The starting design was a nanobody modelled against the strands and loops of serine acetyltransferase from Segatella copri. All structures and outcomes described here are computational predictions, not experimental measurements.

Target sequence: MGGGKLMYAYHFLKHRRMCLKYGMYIGLNAVGKGFFIVHPGFIRIDSWVHIGENCTVLPMVLFGRAHPIDGTEIFVGDNCYVGTGATILGPIRIGNNVTIAAGAVVTKDVPDNVIVAGVPAKIVKYKI

Starting nanobody: QVQLVESGGGLVQAGGSLRLSCAASGSIDRIYEMGWYRQAPGKQREVVATSLSNGRTYYADSVKGRFTISRDNDKNTVDLQMNNLKPEDTADYYCRASAARGGGLLDAYWGQGTQVTVSS

Structure prediction before any mutation:
Amino acid sequence: MGGGKLMYAYHFLKHRRMCLKYGMYIGLNAVGKGFFIVHPGFIRIDSWVHIGENCTVLPMVLFGRAHPIDGTEIFVGDNCYVGTGATILGPIRIGNNVTIAAGAVVTKDVPDNVIVAGVPAKIVKYKI
Amino acid sequence: QVQLVESGGGLVQAGGSLRLSCAASGSIDRIYEMGWYRQAPGKQREVVATSLSNGRTYYADSVKGRFTISRDNDKNTVDLQMNNLKPEDTADYYCRASAARGGGLLDAYWGQGTQVTVSS
């Protein structure tokens, strides 16, 4: 998004203050437009996590990696819903219109238009 | 099963250009995404550019405006045009693809890498 340096700095500082207030960490450019947090709480979305537009992430979701030397980037597409307590271990690509059920552990790339659940996560339903 | 073969790496002076190419072959039902990653000595592997599902592309901030990713779905290839190269672009470059196998979750495939060295 374009804009002057002053506008960018203002949004950065406001973003930082909100994260500290709610005990959260969200990298400045990690999320797309329409990102929605249902309940403020423990959410850590580092700058190497890329979440698309119109996504919802519930509390206690972990975006992580199995080992420090593994690739770091996690991509989540548009219109995704990530349930409470889900764990997403990168490097991984999650498609569009994906629902990740509460508590799921996702360690493989996920195609578009599915619901995944379980440990390890598997497709439980295809969305239209 | 699925093999990714990179080409186009080499030595180039700062300000120069290179074009990397990656071709996927083997038993492929469907390739969902293809992209380029790189790893410099002493650093973690990072995404450079990728062709996401739904036709969107992603570029790391450090390469925006200088690198262009293009994909040919008929040939299952992805190319990375790298212009105005800088010494900090020096790294091993890896192709990654996400492909369907039998209707389950997608498998990730990596190429063996191609070295790009940008001298000052």

Numbering runs sequentially along each chain, without an antibody scheme. CDR1 lay against the target's Arg93 and Pro111, CDR2 and the nearby framework covered its Phe75, and CDR3 ran along its Lys108, Asp109 and Ile123. Every replacement below is in the binder.

The first variant had valine in place of Asn54, a CDR2 residue hydrogen-bonded to target Asp78, and tryptophan in place of Leu105, which rested in CDR3 against target Lys108, Val110 and Ile123. It was disfavored by the calculation. No reliable pose emerged, and either the lost polar group or the added bulk could have been responsible.

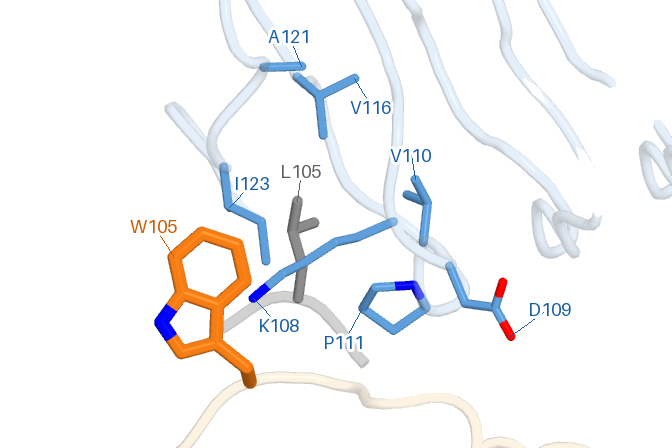
Tryptophan in place of Leu105, overlaid on the earlier pose near target Lys108, Val110 and Ile123, with the old side chain gray, the new one orange and the target blue. Each close-up shows one of several predicted models, with close polar atoms joined by dashes; a bond that most other predictions lack is treated as absent in the text.

Next came histidine in place of Glu33, the CDR1 salt-bridge partner of target Arg93. This came out ahead in the prediction and became the running best. Histidine still leaned on Arg93 and added a hydrogen bond to the backbone of target Val110, while binder Asn54 gained one to target Asn96. A ring against the arginine apparently served better than an opposing charge.

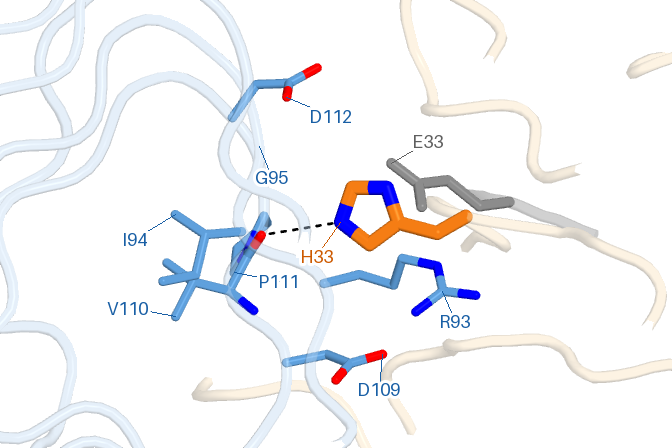
Histidine in place of Glu33, with target Arg93 and Val110.

Asparagine was then tried in place of Arg96, a CDR3 residue that paired with target Asp109 but sat near the like charge of target Arg93. The replacement was predicted to be deleterious. Asparagine hydrogen-bonded to Arg93 but gave up the salt bridge, which was probably worth more than relief from the repulsion.

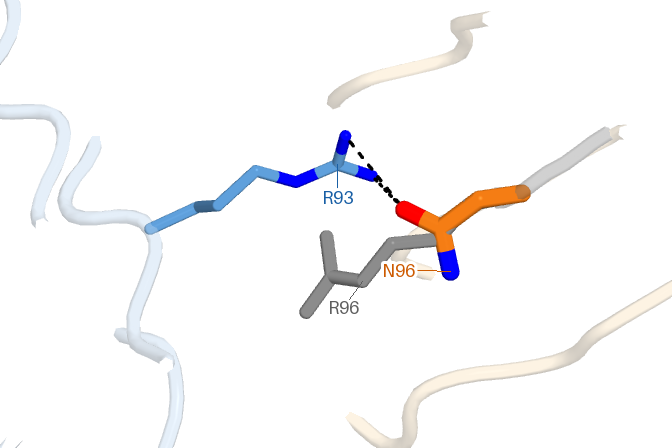
Asparagine in place of Arg96 beside target Arg93, with the old binder overlaid on the new pose.

Another variant combined phenylalanine in place of Leu105, at the contact with target Val110 and Ile123, with serine in place of Asp107, the CDR3 partner of target Lys108. It came out far behind in the prediction. Its placement was uncertain, and although serine could not preserve the salt bridge, the ring may also have fitted poorly.

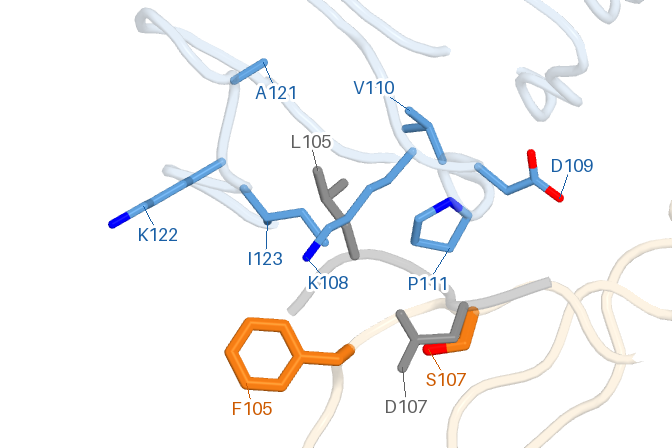
Phenylalanine in place of Leu105 and serine in place of Asp107, near target Lys108, Val110 and Ile123.

Lysine in place of His33, which touched target Arg93 and Val110, accompanied asparagine in place of Ser98, a CDR3 residue hydrogen-bonded to target Asp109. The calculation strongly disfavored the pair and found no dependable pose. Lysine may have repelled Arg93, or asparagine may have crowded Asp109.

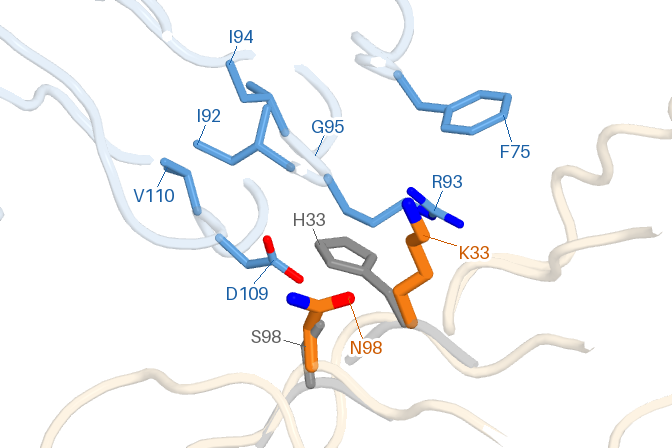
Lysine in place of His33 and asparagine in place of Ser98, overlaid on the earlier pose near target Arg93 and Asp109.

Asparagine in place of Tyr32, which lay on target Pro111 from CDR1, was paired with leucine in place of Tyr58, which contacted target His50, Phe75 and the Val76 backbone from CDR2. This was predicted to be highly deleterious. With two rings removed and no trustworthy pose, their contributions could not be separated.

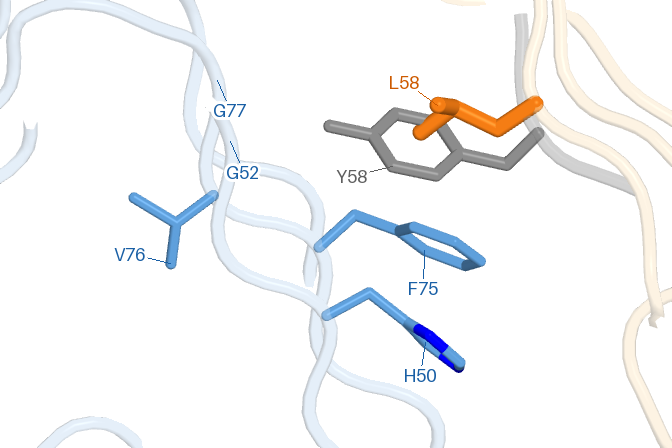
Leucine in place of Tyr58, with target His50, Phe75 and Val76.

The following variant had phenylalanine in place of Tyr32, over target Pro111, and glutamate in place of Gly104, which grazed target Ile123 and Tyr126 from CDR3. The calculation favored it, and both replacements entered the running best. Phenylalanine kept the ring against the proline, and glutamate merely brushed Ile123, so the contacts offered little explanation.

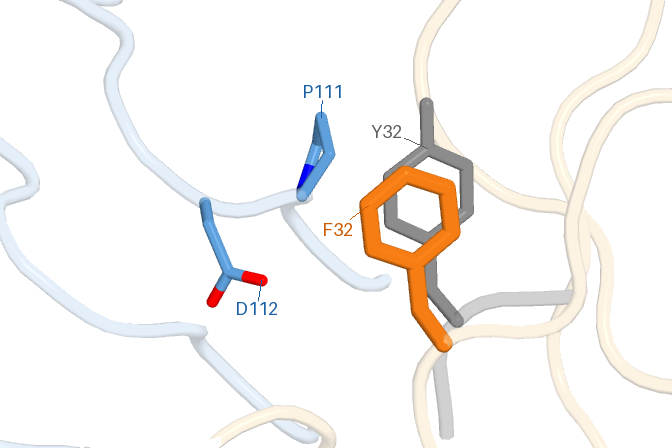
Phenylalanine in place of Tyr32, with target Pro111 and Asp112.

Threonine in place of Tyr58, still against target His50 and Phe75, came with asparagine in place of Gly103, another CDR3 residue skimming target Ile123 and Tyr126. Together they were predicted to be beneficial and were carried forward. Threonine made no lasting contact, and binder Thr50 lost its contact with Phe75. Asparagine, however, settled against Ile123 with a backbone-to-backbone hydrogen bond, and binder Arg30 bonded to Tyr126. Closer pairing with this target strand may have outweighed the CDR2 losses.

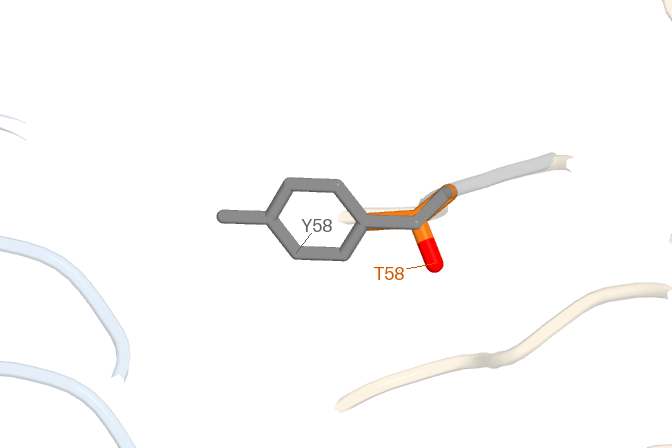
Threonine in place of Tyr58, with the old binder overlaid on the new pose and no target residue close enough to draw.

Tyrosine was next put in place of Ala108, a CDR3 residue only lightly touching target Asp109. The variant fell far behind in the prediction. No convincing pose remained, perhaps because there was no room for a large ring.

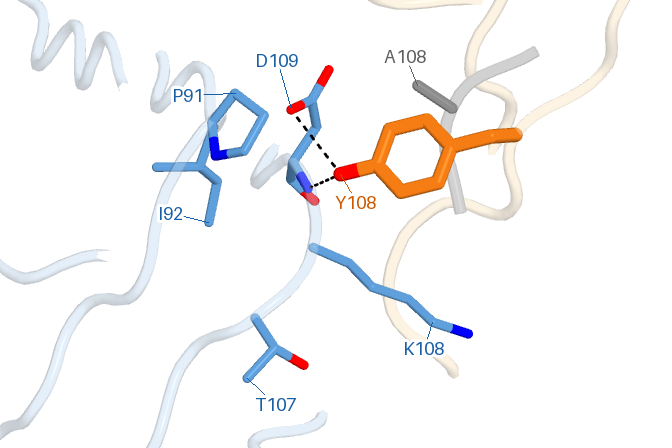
Tyrosine in place of binder Ala108, near target Pro91, Lys108 and Asp109.

Tryptophan in place of Gly35, a CDR1 residue without a steady target contact, was combined with lysine in place of Asn103, against target Ile123. The combination was strongly disfavored by the calculation. Lysine preserved the Ile123 contacts. Tryptophan reached target Arg93, but binder His33, Tyr37 and Thr50 lost interactions with that arginine, suggesting that the newcomer displaced them.

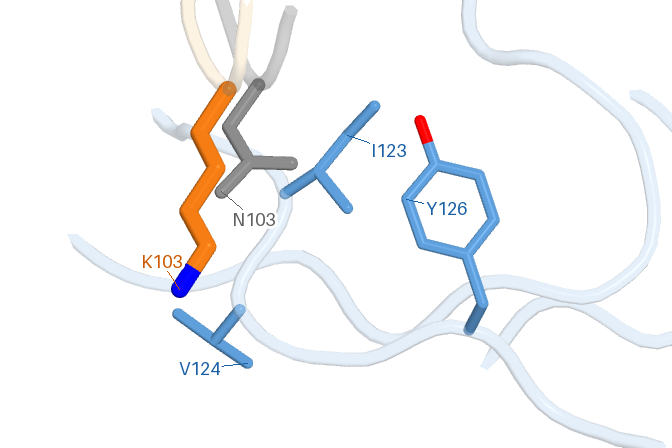
Lysine in place of Asn103, with target Ile123, Val124 and Tyr126.

Phenylalanine was then tried in place of His33, which contacted target Arg93 and the Val110 backbone. It was predicted to be neutral, and the running best kept histidine. The new ring lay against Arg93 without the hydrogen bond, implying that packing mattered more here than that bond.

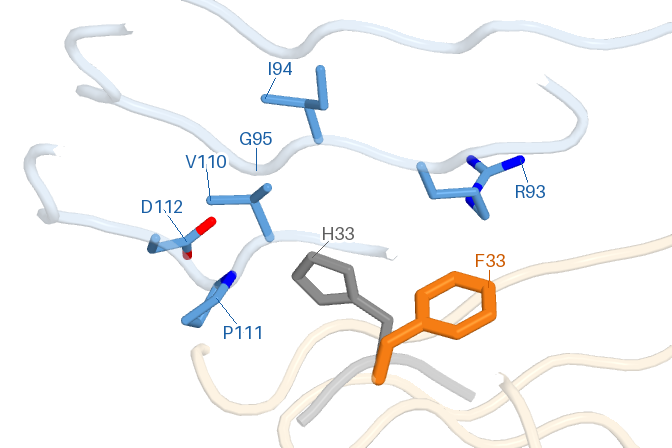
Phenylalanine in place of His33, with target Arg93, Gly95 and Val110.

Leucine in place of Phe32, which by now covered target Asp109, Val110 and Pro111, went with isoleucine in place of Asn103, beside target Ile123. This variant came out well behind in the prediction. Isoleucine retained the Ile123 contacts, whereas leucine reached only Pro111, making position 32 the likelier cause.

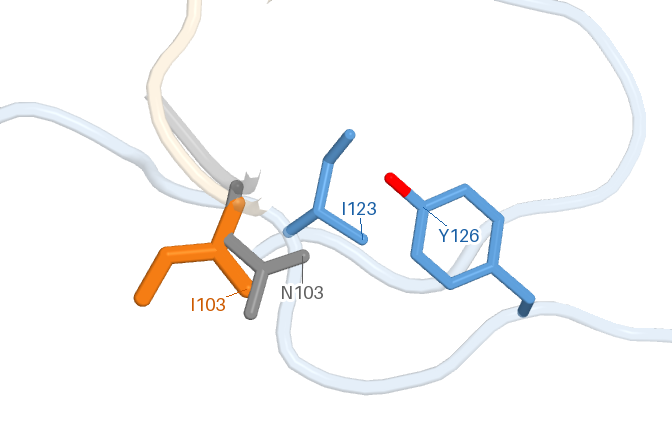
Isoleucine in place of Asn103, with target Ile123 and Tyr126.

Methionine in place of Phe32 altered the same contact with target residues 109 to 111, this time alone. The predicted effect was highly deleterious. Methionine also touched only Pro111, and binder Asp107 no longer packed against target Lys108. A flexible chain seemed a poor substitute for a broad, flat ring.

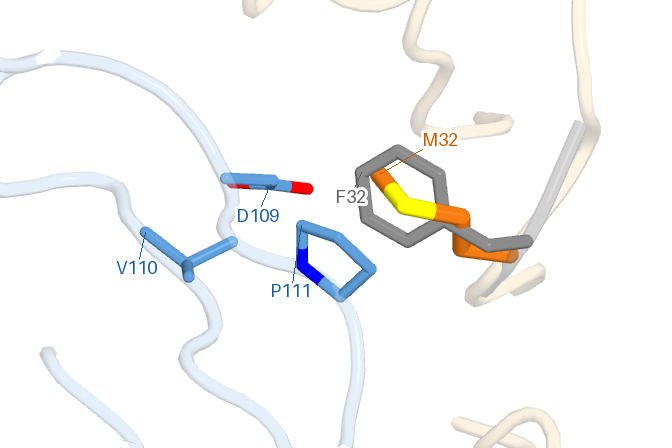
Methionine in place of Phe32, with target Asp109, Val110 and Pro111.

Serine in place of Gly102, which glanced off target Ile123 and Tyr126 from CDR3, accompanied histidine in place of Asp107, the partner of target Lys108. The calculation heavily disfavored them and left the pose unresolved. Losing the acid was a plausible cause, though the loop may also have needed glycine's flexibility.

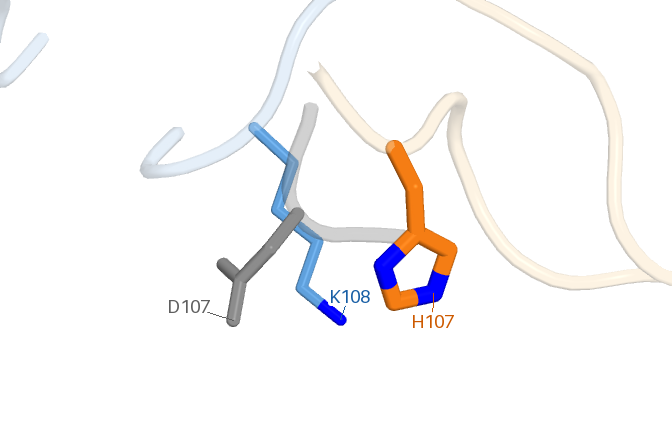
Histidine in place of Asp107, with target Lys108.

Tyrosine was placed at two sites: in place of Gly35, which stood clear of the target, and in place of Ser53, hydrogen-bonded from CDR2 to target Asp112. The variant came out behind in the prediction. Tyr53 found no steady partner, and Tyr35 met target Arg93 while binder His33 and Thr50 lost their packing there, again suggesting crowding.

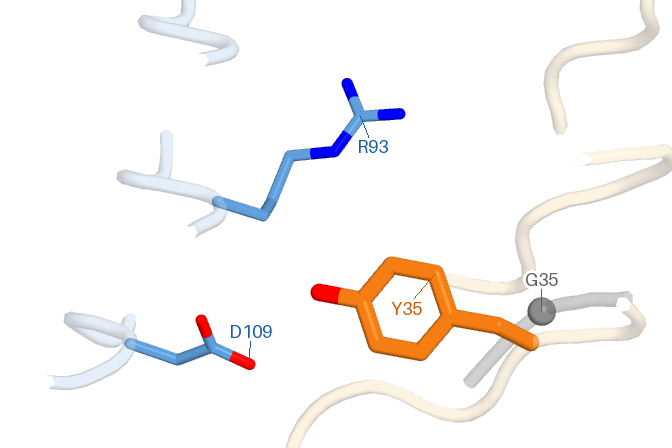
Tyrosine in place of Gly35, with target Arg93 and Asp109.

Phenylalanine in place of His33, at target Arg93 and Val110, returned alongside alanine in place of Leu52, a CDR2 residue scarcely reaching target Asn96. The pair was favored by the calculation and became the running best. Phenylalanine lay on target Arg93 and Gly95, alanine brushed target Asp112, and binder Arg56 exchanged its salt bridge with target Asp78 for one with Asp112. Binder Tyr37 and Ser53 each lost a hydrogen bond. Since phenylalanine alone had been neutral, the gain probably required the smaller residue at 52, which may have let the ring and CDR2 resettle.

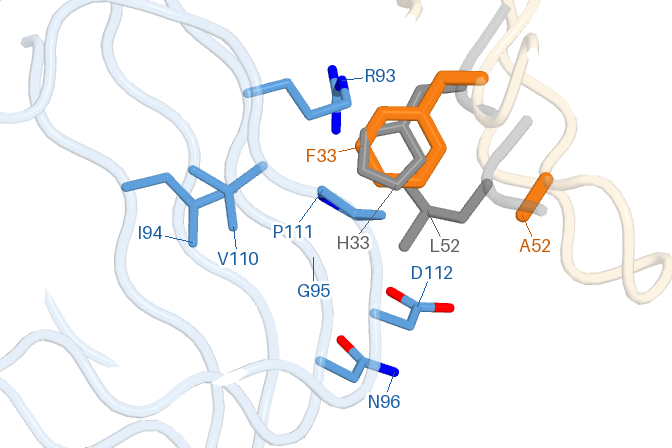
Phenylalanine in place of His33 and alanine in place of Leu52, with target Arg93, Gly95, Asn96 and Asp112.

That variant was the overall best, far ahead of the start in the prediction and with a confidently modelled interface. It carried Phe32, Phe33, Ala52, Thr58, Asn103 and Glu104.

Final nanobody: QVQLVESGGGLVQAGGSLRLSCAASGSIDRIFFMGWYRQAPGKQREVVATSASNGRTTYADSVKGRFTISRDNDKNTVDLQMNNLKPEDTADYYCRASAARGNELLDAYWGQGTQVTVSS

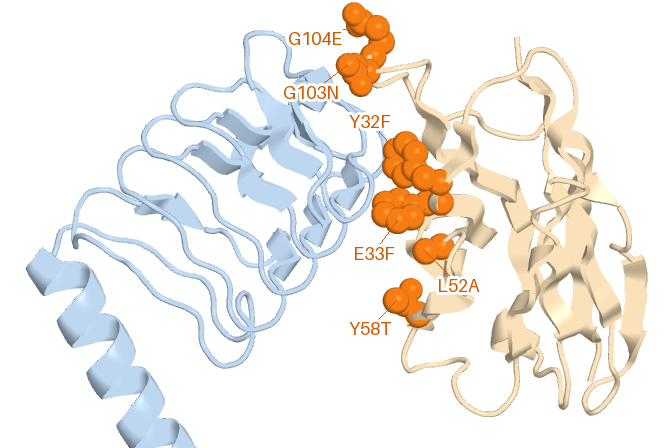
The final complex, with the target pale blue, the binder pale orange and side chains differing from the start as orange spheres.

For this target, the predictions favored two rings in CDR1: phenylalanine at 32 across target residues 109 to 111, and phenylalanine or histidine at 33 against target Arg93. They also favored keeping binder Arg96 for target Asp109. The best model paired binder Ser98 with that same aspartate, Asp107 with target Lys108, Glu104 with target Lys122 and Arg56 with target Asp112. Target Ile123 received a backbone hydrogen bond from binder position 103 and nonpolar packing from Leu105, while binder Arg30 and Val47 met target Tyr126 and Phe75 respectively.

The calculations argued most directly against methionine at binder position 32, asparagine at 96 and tyrosine at 108. Large rings at 35 or 105, leucine at 32, lysine at 33 and loss of the acid at 107 also appeared in disfavored variants, but always beside a second replacement, so those cautions were less certain.